The target is the division/cell wall cluster transcriptional repressor MraZ from an unclassified Spiroplasma: MGYNMLLGQFKHSLDDKGRIIVPTRFRSKLGEQVVISKGFDGCLVLRAYDVFIKWQEQILLSSEGLKDSRILQRQIFANSLELNIDKVGRINLPANLLILANIKKEVMIIGLANKIEIWDIKAWENYLVNAENNLEQSAQNLIMNIEEKN

The starting binder is a 94-residue minibinder: SDPLVEAHLSFMAQAKALAERVRPIRQKARRLIAATGSGGNEEEIRAEADRQMRPIFKEAAVVLAAYNKEMAPLSPPAHREDWRLNGGRGAKPN

The predicted pose of the binder on its target:
Amino acid sequence: MGYNMLLGQFKHSLDDKGRIIVPTRFRSKLGEQVVISKGFDGCLVLRAYDVFIKWQEQILLSSEGLKDSRILQRQIFANSLELNIDKVGRINLPANLLILANIKKEVMIIGLANKIEIWDIKAWENYLVNAENNLEQSAQNLIMNIEEKN
Amino acid sequence: SDPLVEAHLSFMAQAKALAERVRPIRQKARRLIAATGSGGNEEEIRAEADRQMRPIFKEAAVVLAAYNKEMAPLSPPAHREDWRLNGGRGAKPN
Repeated sequence: MGYNMLLGQFKHSLDDKGRIIVPTRFRSKLGEQVVISKGFDGCLVLRAYDVFIKWQEQILLSSEGLKDSRILQRQIFANSLELNIDKVGRINLPANLLILANIKKEVMIIGLANKIEIWDIKAWENYLVNAENNLEQSAQNLIMNIEEKN
Repeated sequence: SDPLVEAHLSFMAQAKALAERVRPIRQKARRLIAATGSGGNEEEIRAEADRQMRPIFKEAAVVLAAYNKEMAPLSPPAHREDWRLNGGRGAKPN
């Protein structure tokens, strides 16, 4: 219930083989088998395998007749890869995904309840500057989304 | 009992309470727009609803800022920032 939520922010560096350590507090909640994908905001997204399968099923069932939905599905699946977290707690980030997300060396790893985002540190810092300048708008969007779903 | 889980659940409860305060304002605006029809003063009705909701959104910004501080990185000594709750995240360049 709340015990499986992925929460927290962690700064890490890639090692010389393109691997990162998955934060300890995330490992037991993710399991060994995970899926890495390209995110929409210039980041990478990591999900537990079963979470990804459920998310994938929701995407496949949503509005199959809509052209934009099918285009999105193809882009997501073409840039998704199953990975295993090794015994030391590392994952090997594919080089093509590192390039797509412009990840150079240092990353911010962000828990978002049911997923993890991995950002290049400079991209994350730039995002935060913009988000701080728009905090009230972000809060408004959140509140309006919650209200609309009720 | 994970303190970050507790902070997240408290944040969601506060956000839901704020959303419930917004609901009647939006419902009234929707009723007034429906009653006015397509040629009425819809812009003025929406502007008034926005004025009424603005203090609630300012409270929400305070709640979100506090939540962002509670979620700050656990790595040593960055002492910054702030994950951001992605519920309102829009498309960003780069």

The site has two main parts. Both binder helices lie against the target's C-terminal helical stretch, from L135 to E148. The binder's N-terminal end and the later part of helix 2 meet the target's N-terminal region, from M5 to K11, along with target R25. Every structure and outcome here is computed, not measured. Mutations always refer to the binder, and each variant is built on the running best and compared with it.

Problem: What does K16->V/S75->I/G88->L do to the starting design? S75 hydrogen-bonds to the backbone of target K11, K16 grazes target I146, and G88 has no regular partner.

Solution: Predicted affinity decreases sharply, and the variant cannot be placed reliably on the target. Isoleucine has no hydroxyl to make serine's hydrogen bond, which may matter, though the other mutations could share the blame.

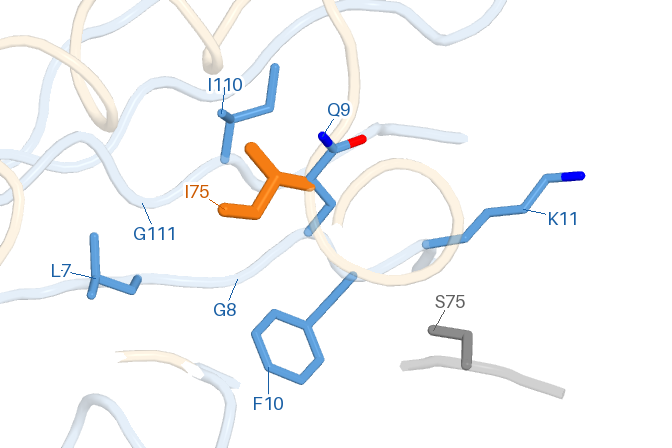
S75->I, laid onto the earlier pose near target Q9, F10 and K11, with the old side chain gray, the new one orange and target residues blue. Only one of the repeated predictions is pictured each time, with dashes for its possible hydrogen bonds; only those that persist from model to model count as bonds in the text.

Problem: How does F11->Y/K58->T/A72->L fare? F11 rests against target L142, while K58 and A72 only brush target E136 and Q9, respectively.

Solution: It ranks worse, and its binding mode is uncertain. Tyrosine may bring an unwelcome hydroxyl to a greasy contact, but without a dependable structure that is a guess.

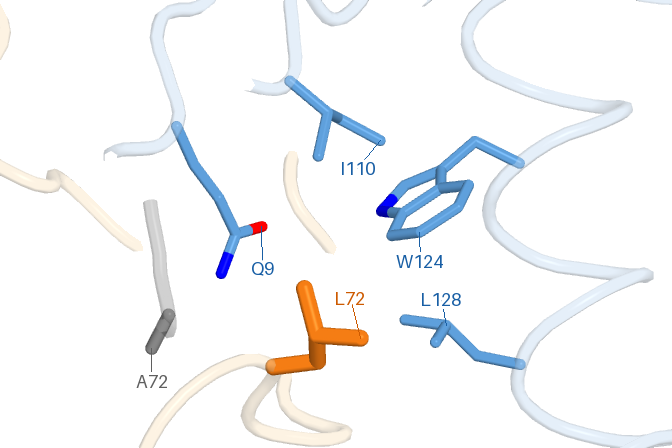
A72->L with target Q9, I110, W124 and L128.

Problem: What follows from L4->N/A61->M/W83->I? L4 lies against target L7 and R25, A61 meets target L135 and E136, and W83 makes no consistent contact.

Solution: The variant underperforms badly in silico, with no trustworthy pose. Asparagine is a poor substitute for leucine in hydrophobic packing, and W83 might support the binder's own fold. Neither effect is isolated.

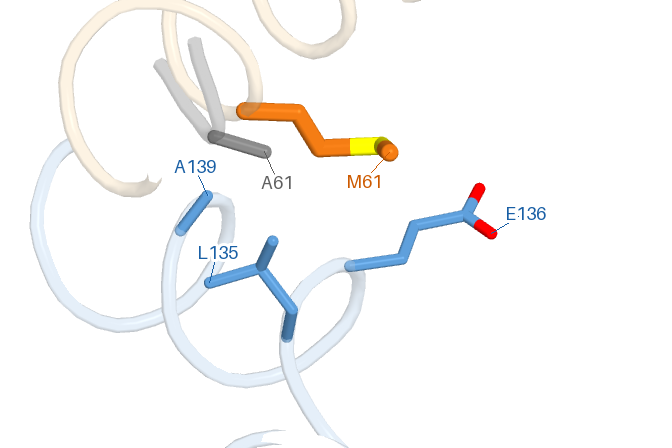
A61->M with target L135, E136 and A139.

Problem: What about L18->W/A78->Y/W83->V/N86->L? Only L18, which sits against target I143, has a steady partner.

Solution: This set is predicted to destabilize the complex, and again no clear pose emerges. Tryptophan may be too bulky beside target I143. Both variants that replace W83 also rank lower, although each changes an interface leucine as well.

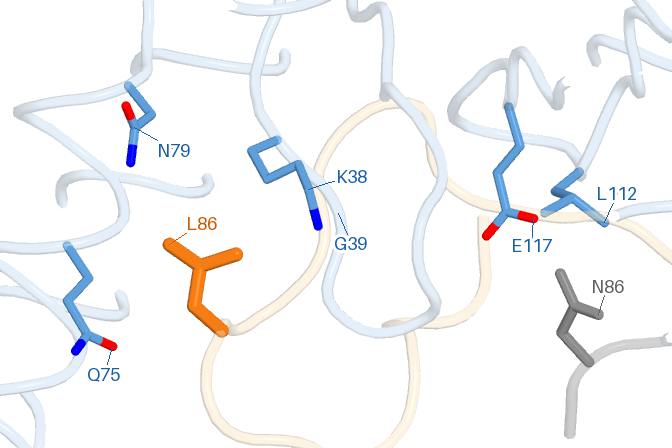
N86->L, laid onto the earlier pose near target K38, G39, Q75, N79, L112 and E117.

Problem: Where does F57->L/A72->S/P73->Y/G90->R rank? F57 covers target Q140, I143 and M144, and P73 touches target Q9 and M108. A72 grazes target Q9, and G90 is unengaged.

Solution: It ranks about level, so the starting design remains the running best. L57 reaches the same residues as phenylalanine, suggesting that this patch needs a hydrophobic side chain but no ring. Y73 loses proline's contacts and the pose shifts. Backbone hydrogen bonds from binder M71 and L74 to target Q9 disappear, while binder R30 gains a salt bridge to target E147, perhaps in compensation.

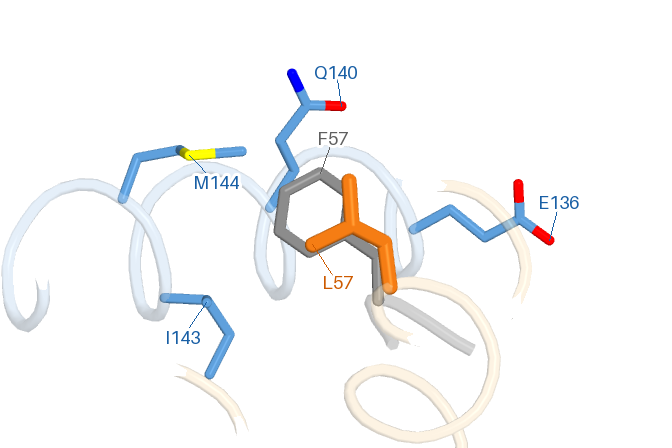
F57->L with target E136, Q140, I143 and M144.

Problem: What is the effect of K16->F/P77->E/H79->N/N94->Q? K16 skims target I146, and the other three have no lasting contacts.

Solution: Predicted affinity increases, and this becomes the running best. In a shifted pose, F16 packs against target I146, N79 hydrogen-bonds to the backbone of target K11, and Q94 hydrogen-bonds to target E106. E77 stays free. Any of the new contacts could contribute. A phenyl ring reaches farther than the valine tried earlier at 16, which plausibly suits the hydrophobic target I146.

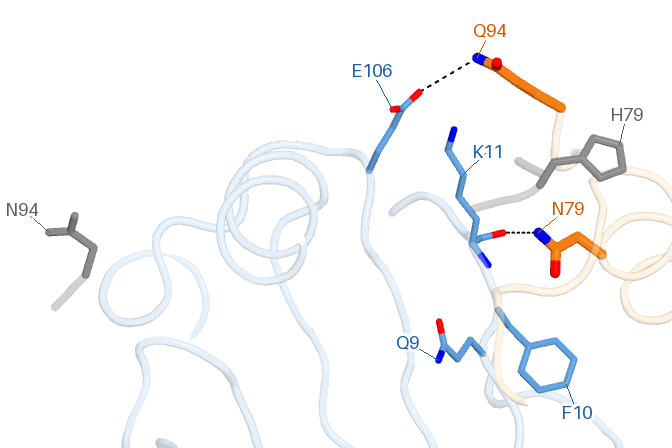
N94->Q and H79->N with target Q9, F10, K11 and E106, the old binder laid onto the new pose.

Problem: How does N41->D/P76->Q/L85->E compare? L85 lightly touches target T24, while N41 and P76 hold no steady contact.

Solution: It outperforms the running best in silico and replaces it. The mutated residues gain no contacts, but binder S75 now packs against target G8, D82 against target F10, and A91 against target K11. Binder M71 loses its hydrogen bond to target Q9, and L74 leaves target F10. Removing a proline may let this part of helix 2 settle differently.

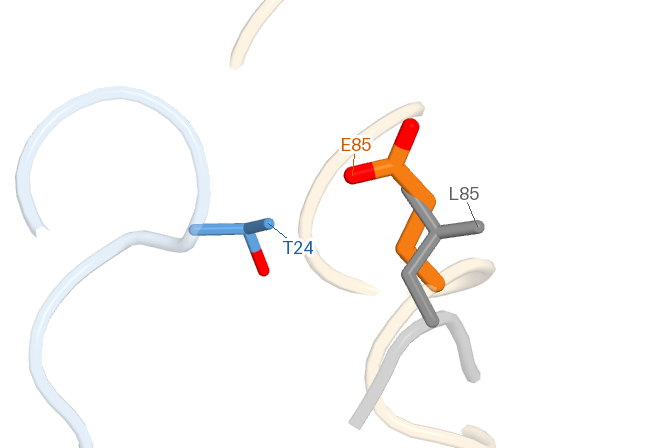
L85->E beside target T24.

Problem: What happens with G39->E/E44->A/P73->V/A91->G? A91 lies against target K11 and H12. G39 and E44 are unengaged, as is P73 by now.

Solution: The variant ranks better and is carried forward. G91 only brushes target K11 and S13, and the other new residues make no steady contact. Elsewhere, binder R30 forms a salt bridge with target E147, L4 meets target R25 and N86 meets target I21, while hydrogen bonds to target H12 and T24 are lost. The benefit may be indirect, perhaps from a more flexible tail or better helix formers at 39 and 44.

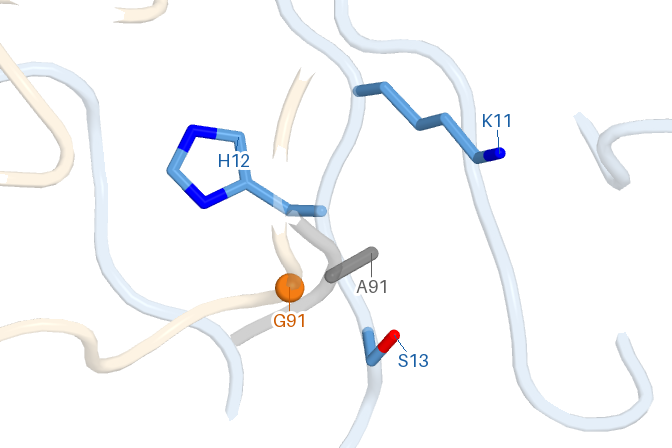
A91->G with target K11, H12 and S13.

Problem: What does R23->K/F57->L/K58->A/R89->Q change? R23 makes a salt bridge with target E147 and hydrogen-bonds to the backbone of target E147 and N150. F57 covers its usual patch, K58 grazes target E136, and R89 rests on target I21.

Solution: Predicted affinity holds steady, and the variant is set aside. K23 loses the salt bridge but still packs on target E147 and bonds to target N150. L57 again preserves phenylalanine's contacts, and Q89 stays on target I21. A new hydrogen bond from binder R26 to the backbone of target M144 may offset the loss.

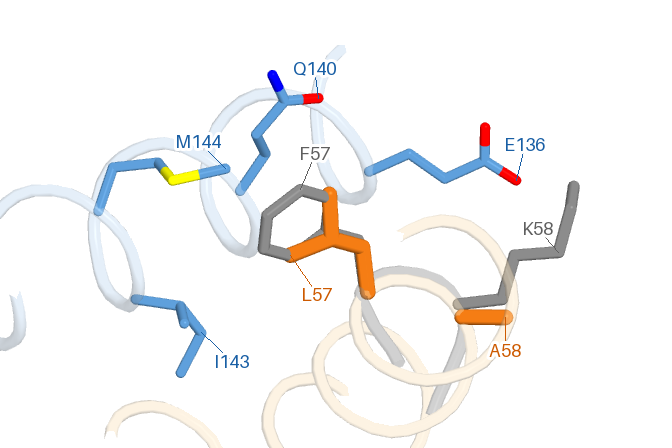
F57->L and K58->A with target E136, Q140, I143 and M144.

Problem: How does V5->L/R30->L/A61->M/R89->K perform? V5 touches target L7, R30 pairs with target E147, A61 meets target E136, and R89 lies on target I21.

Solution: The ranking hardly moves, and the running best stands. L5 adds a contact with target G2 and M61 adds one with target L135, while L30 gives up the salt bridge and K89 nearly leaves target I21. Gains and losses may cancel. Methionine fits at 61 here, which makes L4->N or W83->I likelier causes of the earlier drop with A61->M.

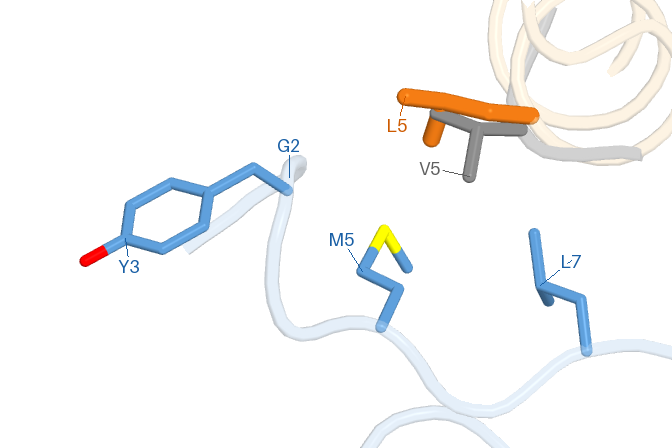
V5->L with target G2, Y3, M5 and L7.

Problem: What comes of A15->Q/R23->T/G90->K? A15 skims target L142, I143 and I146, and R23 holds target E147 and N150. The backbone of G90 hydrogen-bonds to target H12 and S13.

Solution: Predicted affinity decreases. Q15 packs against target I143. T23 hydrogen-bonds to target E147, but neither it nor binder R30 keeps a salt bridge there, and the bond to target N150 is gone. K90 trades its backbone bonds for contact with target I21. Arginine at 90 and lysine at 23 appeared in neutral variants, so the cost may come from a short, uncharged residue at 23, or from disturbing tail bonds that the starting design lacked.

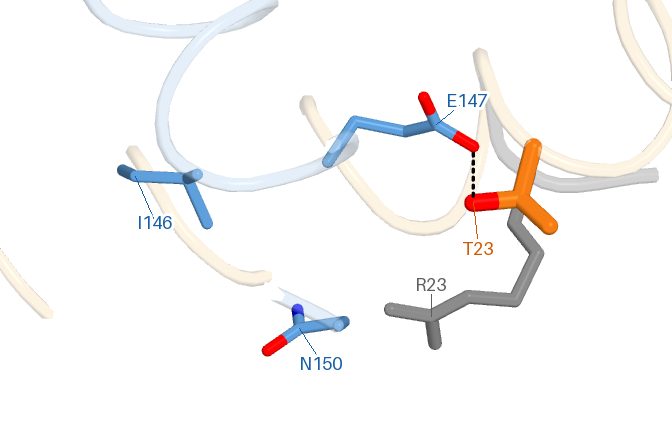
R23->T with target I146, E147 and N150.

Problem: What is the result of D2->Y/F57->T/S75->Y/D82->S? D2 forms a salt bridge with target R25, and F57 covers target Q140, I143 and M144. S75 nestles against target G8 and Q9, bonding to the latter's backbone. D82 packs against target P23 and T24 and hydrogen-bonds to the threonine.

Solution: The variant ranks far worse and yields no credible pose. Four interface residues change together, so blame cannot be assigned. Threonine probably covers less of the hydrophobic patch than leucine or phenylalanine, and both large replacements for S75 have now accompanied steep drops.

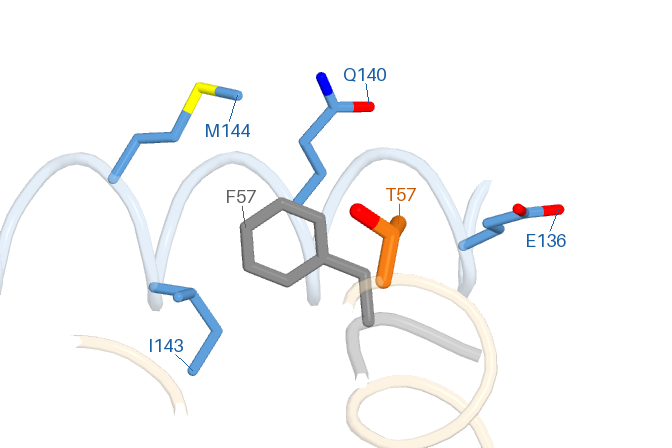
F57->T with target E136, Q140, I143 and M144.

Problem: Where does M12->L/G40->V/E42->Q land? M12 just reaches target I146, and the others have no regular partner.

Solution: It performs on a par with the running best in silico and is not kept. None of the new residues engages the target steadily, which suggests these positions contribute little.

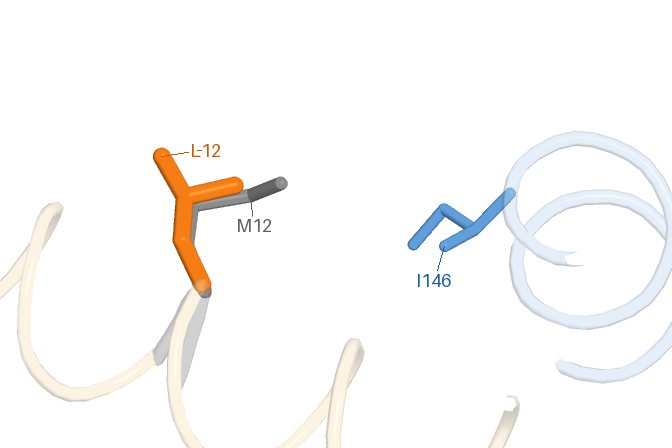
M12->L near target I146.

Problem: And M12->L/G40->V/D50->E? The first two mutations recur, joined by one at D50, which has no stable contact.

Solution: Predicted affinity is again essentially unchanged, so the running best stays. L12 loses touch with target I146, and the longer E50 only grazes target Q140, apparently too lightly to matter.

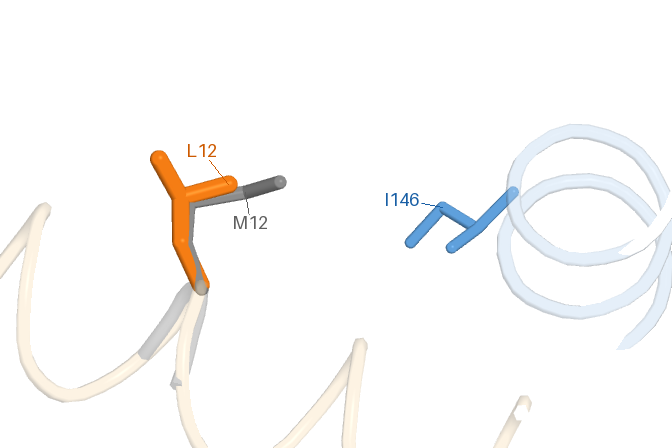
M12->L, again near target I146.

Problem: What does D50->E/A72->K/K92->R do? None of the three old residues contacts the target consistently in the running best.

Solution: The set is predicted to stabilize the complex and becomes the running best. R92 brushes target K11, E50 and K72 stay free, and binder R26 gains packing against target E147. These small changes do not explain the improvement. D50->E was part of a neutral variant, so the other mutations, or the combination, may be responsible.

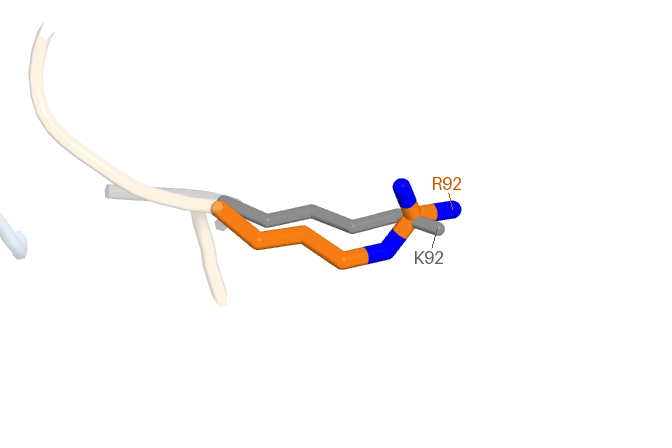
K92->R, with no target residue close enough to be drawn.

Problem: How does A65->F/E85->D/N86->H turn out? A65 and E85 lightly touch target L135 and T24, respectively, and N86 now hydrogen-bonds to target T24 and R27.

Solution: It underperforms in silico. F65 packs against target L135, but D85 loses contact and H86 merely grazes target T24, without asparagine's hydrogen bonds. Binder N79 and G90 also lose their bonds to the backbone of target K11 and S13. Added hydrophobic contact seemingly cannot make up for a weakened polar network.

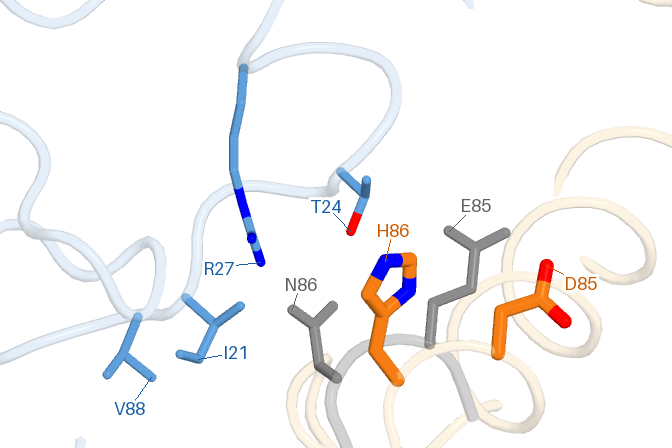
N86->H and E85->D with target I21, T24, R27 and V88.

The best design overall is the one completed by D50->E/A72->K/K92->R. It also carries K16->F/P77->E/H79->N/N94->Q, N41->D/P76->Q/L85->E and G39->E/E44->A/P73->V/A91->G. It ranks far better than the start, with a confidently predicted interface.

Its sequence is: SDPLVEAHLSFMAQAFALAERVRPIRQKARRLIAATGSEGDEEAIRAEAERQMRPIFKEAAVVLAAYNKEMKVLSQEANREDWRENGGRGGRPQ

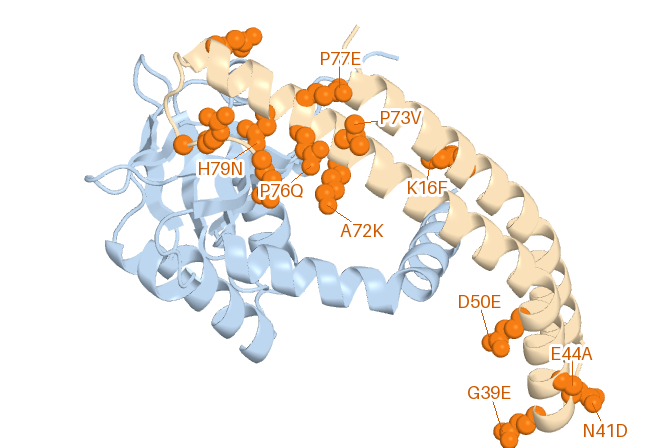
The whole final complex, with the target pale blue, the binder pale orange and side chains that differ from the start as orange spheres.

The predictions favor hydrophobic cover for the target's C-terminal helix. Binder F11 meets target L142, F16 and A19 meet target I146, L18, V22 and A60 surround target I143, and L64 lies on target L135 and A139. Position 57 takes phenylalanine or leucine. Target E147 and E148 suit long basic side chains at binder 23, 26 and 30, although lysine at 23 and leucine at 30 each appear in a neutral variant.

At the target's N-terminal end, the predictions favor nonpolar L4 and V5 against target L7, and acidic D2 opposite target R25. Compact hydrogen-bonding residues serve the rest: binder S75 and N79 for the backbone of target Q9 and K11, D82 for target T24, N86 for target T24 and R27, and G90 for the backbone of target S13.

Because mutations came in groups, the warnings are tentative. The predictions argue against bulk at 18 or 75, small polar residues at 4, 23 or 57, and replacing W83, N86 or an engaged G90.